User: The target is a Hypervirulence associated protein TUDOR domain-containing protein from Onygenales.

Target sequence: MPRRRPQTPTPPDLPDPPSGSEKKENYVAGDKVYFVLQGGIEWRTGSISNKTSSTLMAVVIDDETEAEENIRTEYIRLRKP

Starting nanobody, numbered sequentially along the chain: QVQLVESGGGVVQPGRSLRLSCAASGFNISMGYMGWYRQAPGKQRELVASIKGRSGETNYADSVKGRFTISRDNSKNTMYLQMNSLKPEDTAVYYCAKERRFRSGSTETYWGQGTQVTVSS

A model of the two together, with the target as the first chain:
């Protein structure tokens, strides 16, 4: 059997989303979300502030700083109670 | 799209009061950082008051402590500045601002167009 030679590694897939989360077609201000930071390996919690581009949402991180990051929509999931 | 619209400015005599409003759209004022700034003729824009969205923690410039109160109504997505005991040195254009603070420590600010406050006898 010929051995498959890796050329370049495929980027890692997103980690499995948290239970009870879901994709949303259009996130809106105030949506509570799980998200993954670019280059990150875990789902964190935050809230949607606003859209910043066709593919990016501003997410305010759930911590005391309320820092913001621009997150690709594919790395965002709606939090369900 | 983030928009900030100030209103409530005007011309008043010293000792009087004004209430400024900042109607926000395109984001939720209950989170993040917002504030009021002012710029008098020939001077740099300065922070007057700020409010942290989630906690509601406030901060004031020394020159306005005890006279000005920042507040908000999250149901109307509107921030306020109550200005009491106005003095001529409070004369300025007042700006509403939303500050984005990134994990890197960098910031980005969205500004309103400003509302004029003139305190003159």
């Amino acid at each position: 059997m010929p051995r498959r030679r890796p050329q370049t590694p495929t980027p890692p897939d997103l980690p499995d989303p948290p239970s009870g989360s879901e994709k949303k077609e259009n996130y809106v201000a105030g949506d509570k979300v799980y998200f993954v930071l670019q280059g990150g390996i875990e789902w964190r919690t935050g809230s949607i502030s606003n859209k910043t581009s066709s593919t990016l949402m501003a997410v305010v991180i759930d911590d005391e700083t309320e820092a913001e990051e621009n997150i690709r929509t594919e790395y965002i999931r709606l939090r369900k109670p | 799209q983030v928009q900030l619209v100030e209103s409530g400015g005007g011309v008043v005599q010293p000792g009087r009061s004004l209430r400024l409003s900042c109607a926000a759209s395109g984001f939720n004022i209950s989170m993040g950082y917002m504030g009021w700034y002012r710029q008098a003729p020939g001077k740099q824009r300065e922070l007057v008051a700020s409010i942290k969205g989630r906690s509601g923690e406030t901060n004031y410039a020394d020159s306005v402590k005890g006279r000005f109160t920042i507040s908000r109504d999250n149901s109307k997505n509107t921030m306020y500045l109550q200005m009491n005991s106005l003095k001529p040195e409070d004369t300025a254009v007042y700006y509403c601002a939303k500050e984005r603070r990134f994990r890197s420590g960098s910031t980005e600010t969205y500004w309103g167009q400003g509302t004029q406050v003139t305190v003159s006898s």

All structures and binding effects here are computed, not measured. What does R100F do in the binder's CDR3?

Expert: Predicted affinity falls sharply. Arg100 lies against target Glu68, forms a salt bridge with it and hydrogen-bonds to target Asn70. Phenylalanine can make neither polar interaction, which may be why the mutant cannot be placed reliably.

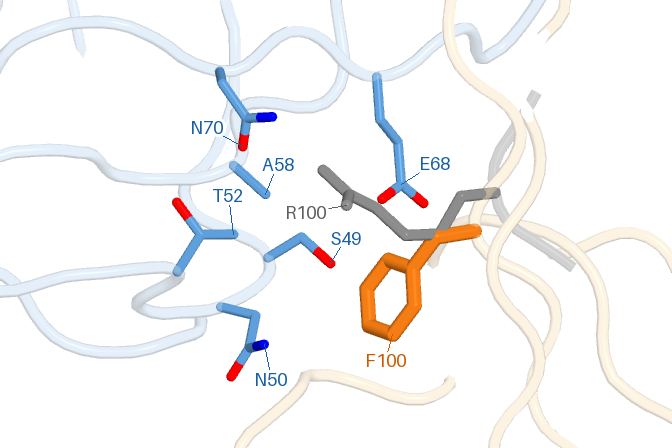
R100F near Glu68 and Asn70, with the old side chain gray, the new one orange and target residues blue. Each close-up shows one of several predicted models, with close polar atoms joined by dashes; some don't hold up in repeat predictions, and the text doesn't count them.

User: And R103L, in the same loop?

Expert: It is predicted to be tolerated, without gain, so the parent stays. Leucine keeps arginine's contacts with target Leu37, Ile61 and Glu69, adds Ala67 and removes a positive charge near target Arg44. Binder Phe102 loses its contact with target Glu68, perhaps offsetting any benefit.

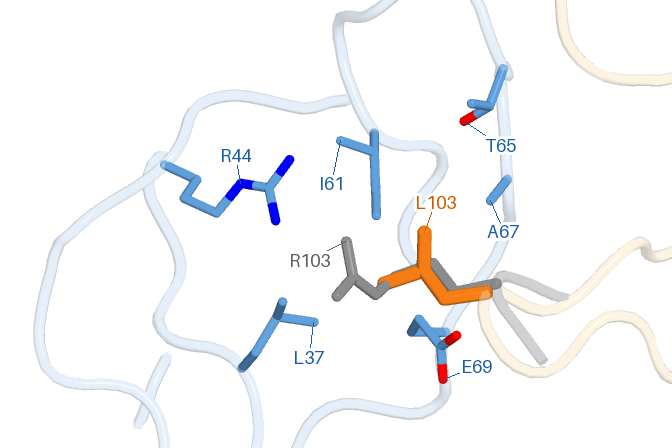
R103L among target Leu37, Arg44, Ile61 and Glu69.

User: What about Y33T+R103Y?

Expert: The pair is predicted to be very damaging, and its binding position is uncertain. In the parent's CDR1, Tyr33 rests on target Glu66 and hydrogen-bonds to the Thr65 backbone. Threonine is probably too short for that, though a rigid ring at binder position 103 could also contribute.

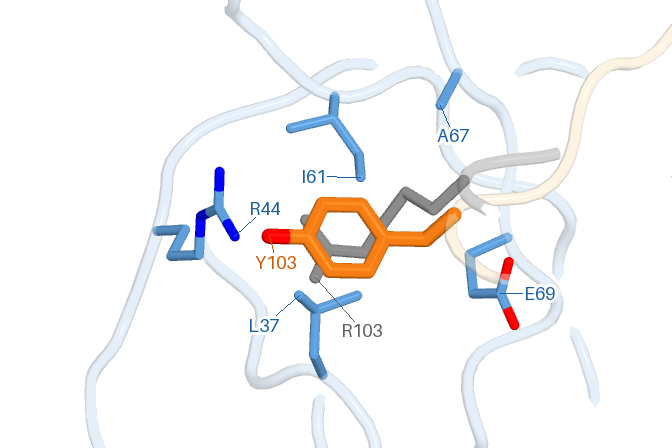
R103Y beside target Leu37, Ile61 and Glu69.

User: How does F102L fare in CDR3?

Expert: It is expected to hurt badly. Phe102 sits against target Glu68, whereas the leucine mutant finds no dependable fit. The ring's size or flat shape may matter more than hydrophobicity alone.

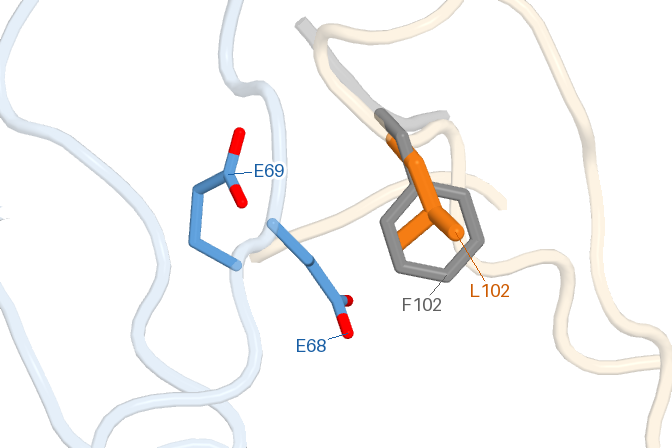
F102L with target Glu68 and Glu69.

User: What happens with G26S in CDR1?

Expert: The modelled interface deteriorates markedly. Both residues only graze the target around Ser49 and Asn50, but binder Gly32 loses its backbone hydrogen bond to target Glu66. The local contacts do not explain so large an effect.

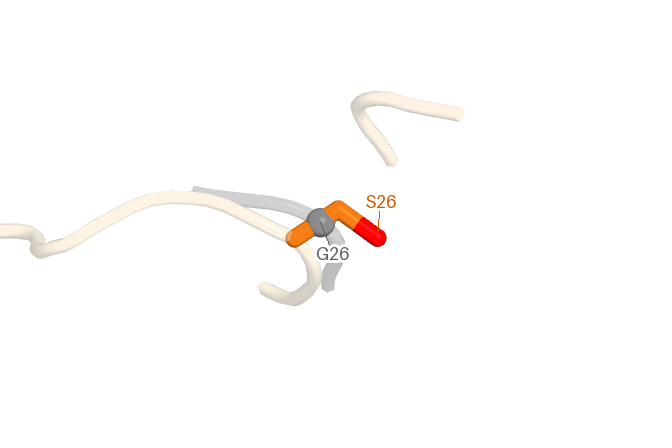
G26S, with no target residue near enough to draw.

User: And F27L+R103Q?

Expert: Predicted affinity rises, and this mutant becomes the parent. In CDR1, Leu27 settles against target Asn50, which Phe27 only brushed. Binder Asn28 gains contact with target Ala29 and a backbone-to-backbone hydrogen bond with target Ser49, which binder Met31 now also touches.

Gln103 retains target Ile61 and Glu69, loses Leu37 and removes the like charge near target Arg44. A better-seated CDR1 is a plausible explanation, but neither mutation can be credited alone.

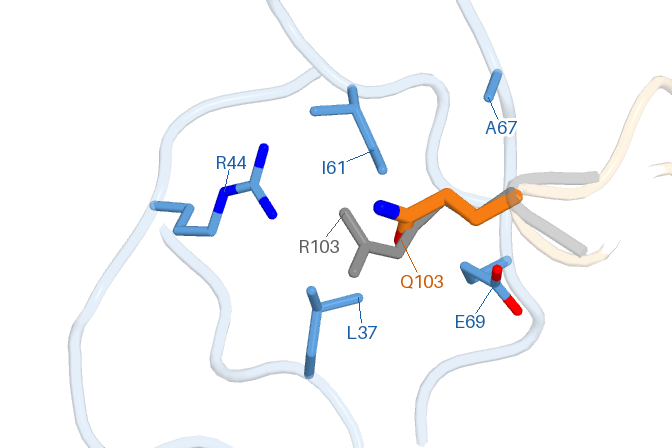
R103Q near target Arg44, Ile61 and Glu69.

User: What does K52R+Q103V do?

Expert: Predicted affinity is essentially unchanged, and the parent is kept. In CDR2, Arg52 preserves lysine's hydrogen bond to the target Glu64 backbone but loses contact with Glu66. Val103 gives up target Ile61 while keeping its packing and backbone bond with Glu69. Binder Arg54 also loses a hydrogen bond to target Ser47, so these lost contacts appear dispensable.

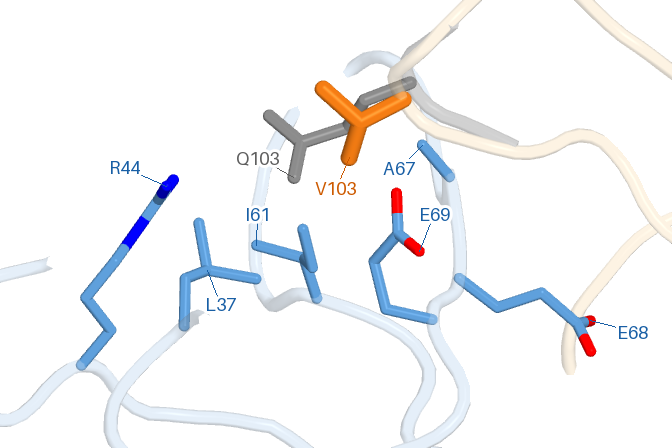
Q103V beside target Ile61 and Glu69.

User: How about G32D in CDR1?

Expert: It is predicted to destabilize the complex strongly. Gly32 bonds through its backbone to target Glu66. Aspartate instead hydrogen-bonds to target Ser49 and puts negative charge near Glu68, while binder Asn28, Met31 and Tyr33 all lose contacts. Repulsion and added bulk probably displace the loop.

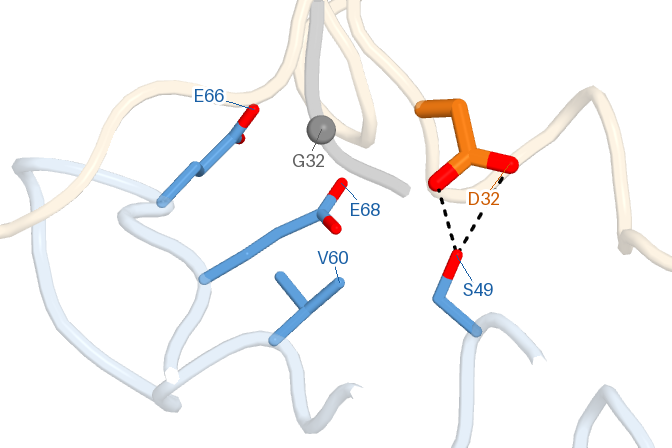
G32D among target Ser49, Glu66 and Glu68.

User: And M31R, next door?

Expert: The modelled interface improves, making this the new parent. Met31 lies across target Ser47, Ile48, Ser49 and Val60. Arginine keeps the Val60 contact, hydrogen-bonds to the target Ile61 backbone and forms salt bridges with Asp62 and Glu66, so its reach and charge seem to suit this acidic loop. Binder Arg100 also gains contacts with target Asn50 and Ala58, although binder Lys52 and Arg54 lose hydrogen bonds.

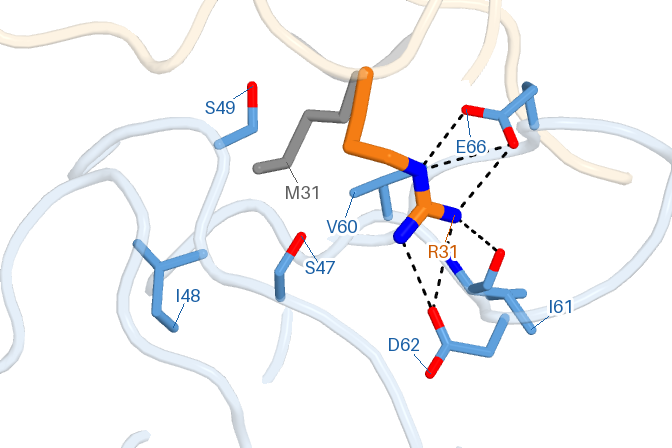
M31R with target Val60, Ile61, Asp62 and Glu66.

User: What comes of G32D+R101N?

Expert: Together they are expected to hurt severely, with no trustworthy placement on the target. The parent's Gly32 and Arg101 make backbone hydrogen bonds to target Glu66 and Glu68, respectively. G32D is already harmful in the previous parent, but this pair cannot separate the two effects.

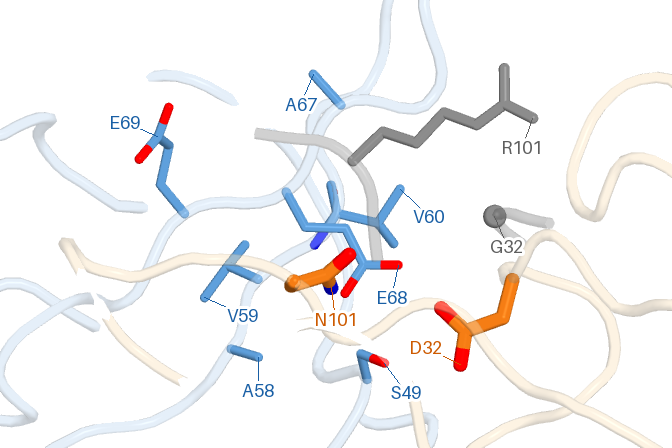
G32D+R101N laid onto the parent's pose, near target Ser49, Val60 and Glu68.

User: What about R101N alone, in CDR3?

Expert: Predicted affinity falls steeply. Asparagine keeps the backbone pairing with target Glu68. Elsewhere, binder Tyr33 loses its bond to target Thr65 and binder Arg100 leaves target Ala58, while other contacts form. These mixed changes do not clearly account for the drop.

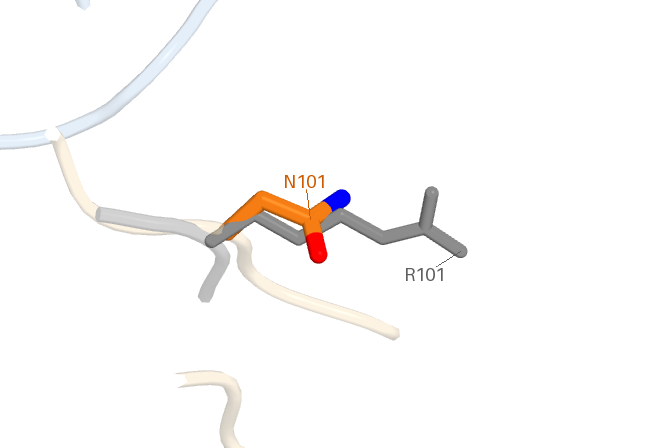
R101N, with no target residue within drawing range.

User: How does R31K+R100I do?

Expert: This mutant is predicted to destabilize the complex greatly. Lys31 keeps target Val60 and the Asp62 salt bridge but loses the bonds to Glu66 and Ile61. Ile100 still touches target Glu68, without the salt bridge or the hydrogen bonds to Ser49 and Asn50. Both polar networks shrink, so either mutation could be responsible.

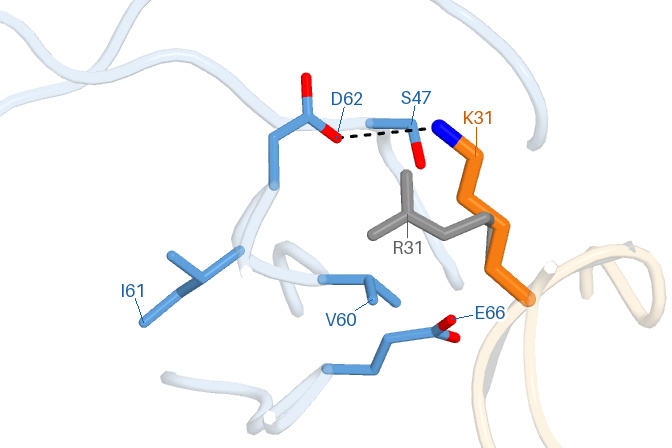
R31K near target Val60, Asp62 and Glu66.

User: And R31I?

Expert: It is predicted to be highly damaging. Isoleucine rests on target Ser47, Ser49 and Val60, much like methionine, but cannot make arginine's salt bridges or side-chain hydrogen bond. Binder Arg100 also loses target Asn50 and Ala58. CDR2 regains contacts, apparently without compensating.

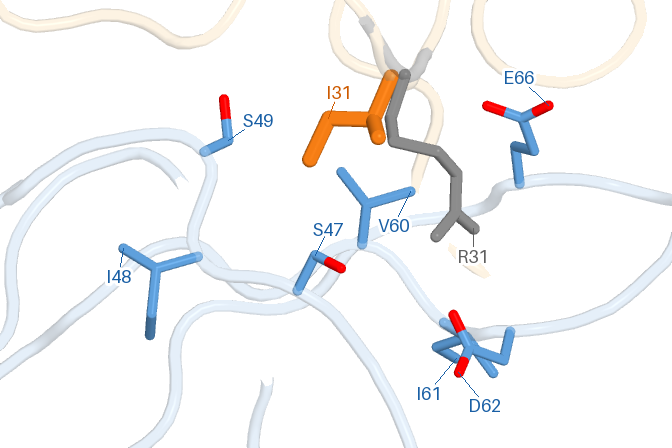
R31I with target Ser47, Ser49, Val60 and Asp62.

User: What is the effect of F102N?

Expert: The modelled interface deteriorates substantially. In this parent Phe102 leans on target Glu69, while asparagine only skims Ala67 through Glu69. Binder Tyr33 also loses its bond to target Thr65. Taken with F102L, this suggests a need for the aromatic ring.

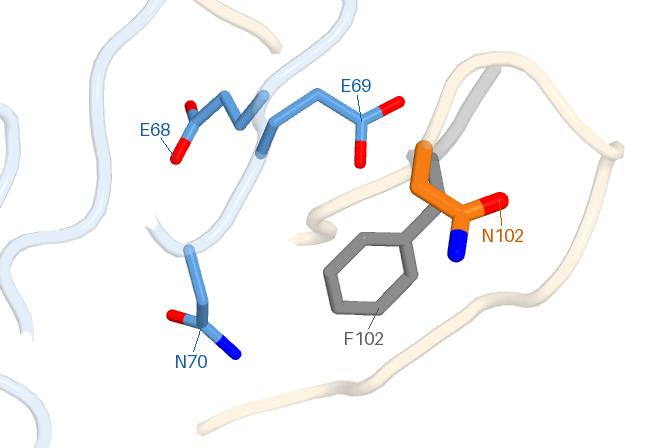
F102N beside target Glu68, Glu69 and Asn70.

User: What about Y110S, at the base of CDR3?

Expert: A large fall in affinity is predicted. Tyr110 makes only glancing contact with target Asn50 and Thr52, and serine makes none consistently. Binder Arg100 loses target Ala58, so the tyrosine may help by supporting the loop.

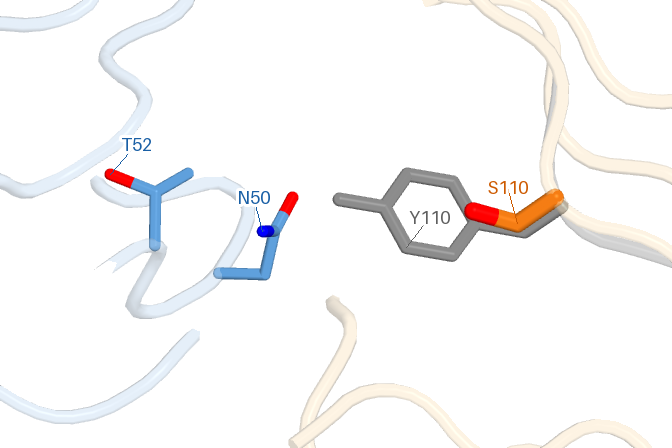
Y110S near target Asn50 and Thr52.

User: And L27S+Y33Q in CDR1?

Expert: The combination is expected to hurt considerably, and no convincing bound arrangement emerges. It removes the leucine against target Asn50 and the tyrosine that engages target Thr65 and Glu66. Either loss could unseat CDR1.

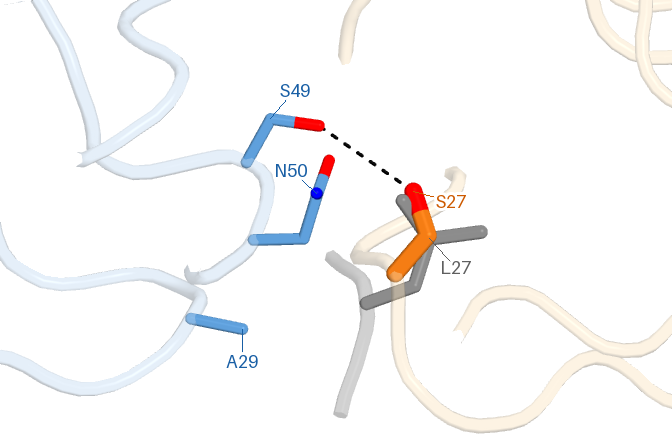
L27S with target Ala29, Ser49 and Asn50.

User: How does G26T fare?

Expert: It is predicted to be tolerated, with no advantage, so the parent stays. Like glycine, threonine only brushes target Ala29, Ser49 and Asn50. Glycine is therefore not essential here, and the contacts leave unexplained why serine, in a different parent, fares so poorly.

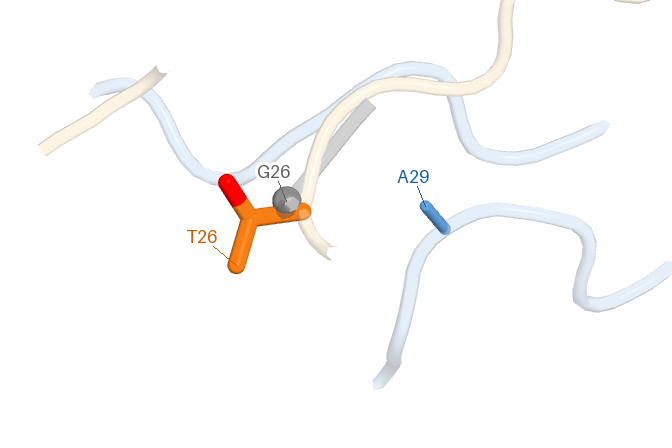
G26T beside target Ala29.

User: Which design is best overall?

Expert: It is F27L+M31R+R103Q, with a confidently modelled interface and predicted affinity far above the start.

Its sequence: QVQLVESGGGVVQPGRSLRLSCAASGLNISRGYMGWYRQAPGKQRELVASIKGRSGETNYADSVKGRFTISRDNSKNTMYLQMNSLKPEDTAVYYCAKERRFQSGSTETYWGQGTQVTVSS

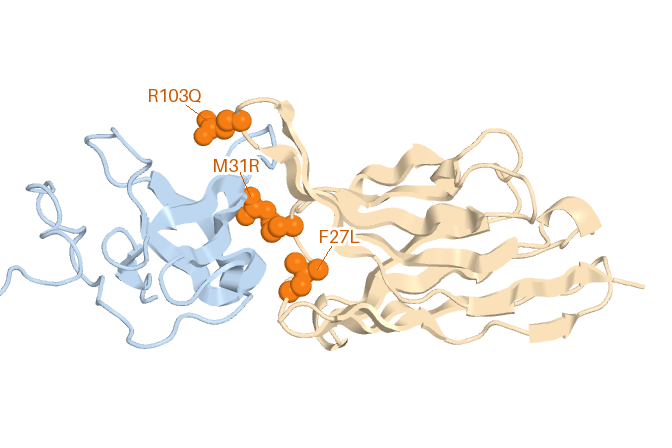
The whole complex, with the target pale blue, the binder pale orange and the F27L+M31R+R103Q side chains as orange spheres.

User: What does this target want from a binder?

Expert: The predictions favor long, positively charged side chains facing its acidic surface: binder Arg31 at target Asp62 and Glu66, and binder Arg100 at target Glu68, supported by salt bridges from binder Arg54 and Lys98. Backbone hydrogen bonds from binder Asn28, Gly32, Arg101 and Gln103 align CDR1 and CDR3 along the target.

On the binder, they also favor keeping Phe102, Tyr110, the Arg101 side chain and probably Tyr33, with Leu27 against target Asn50. Binder position 103 is more permissive, accepting glutamine, leucine or valine in the combinations tried. They disfavor aspartate at 32, hydrophobic replacements for Arg31 or Arg100, and smaller residues in place of the CDR3 aromatics, even where direct contact is slight.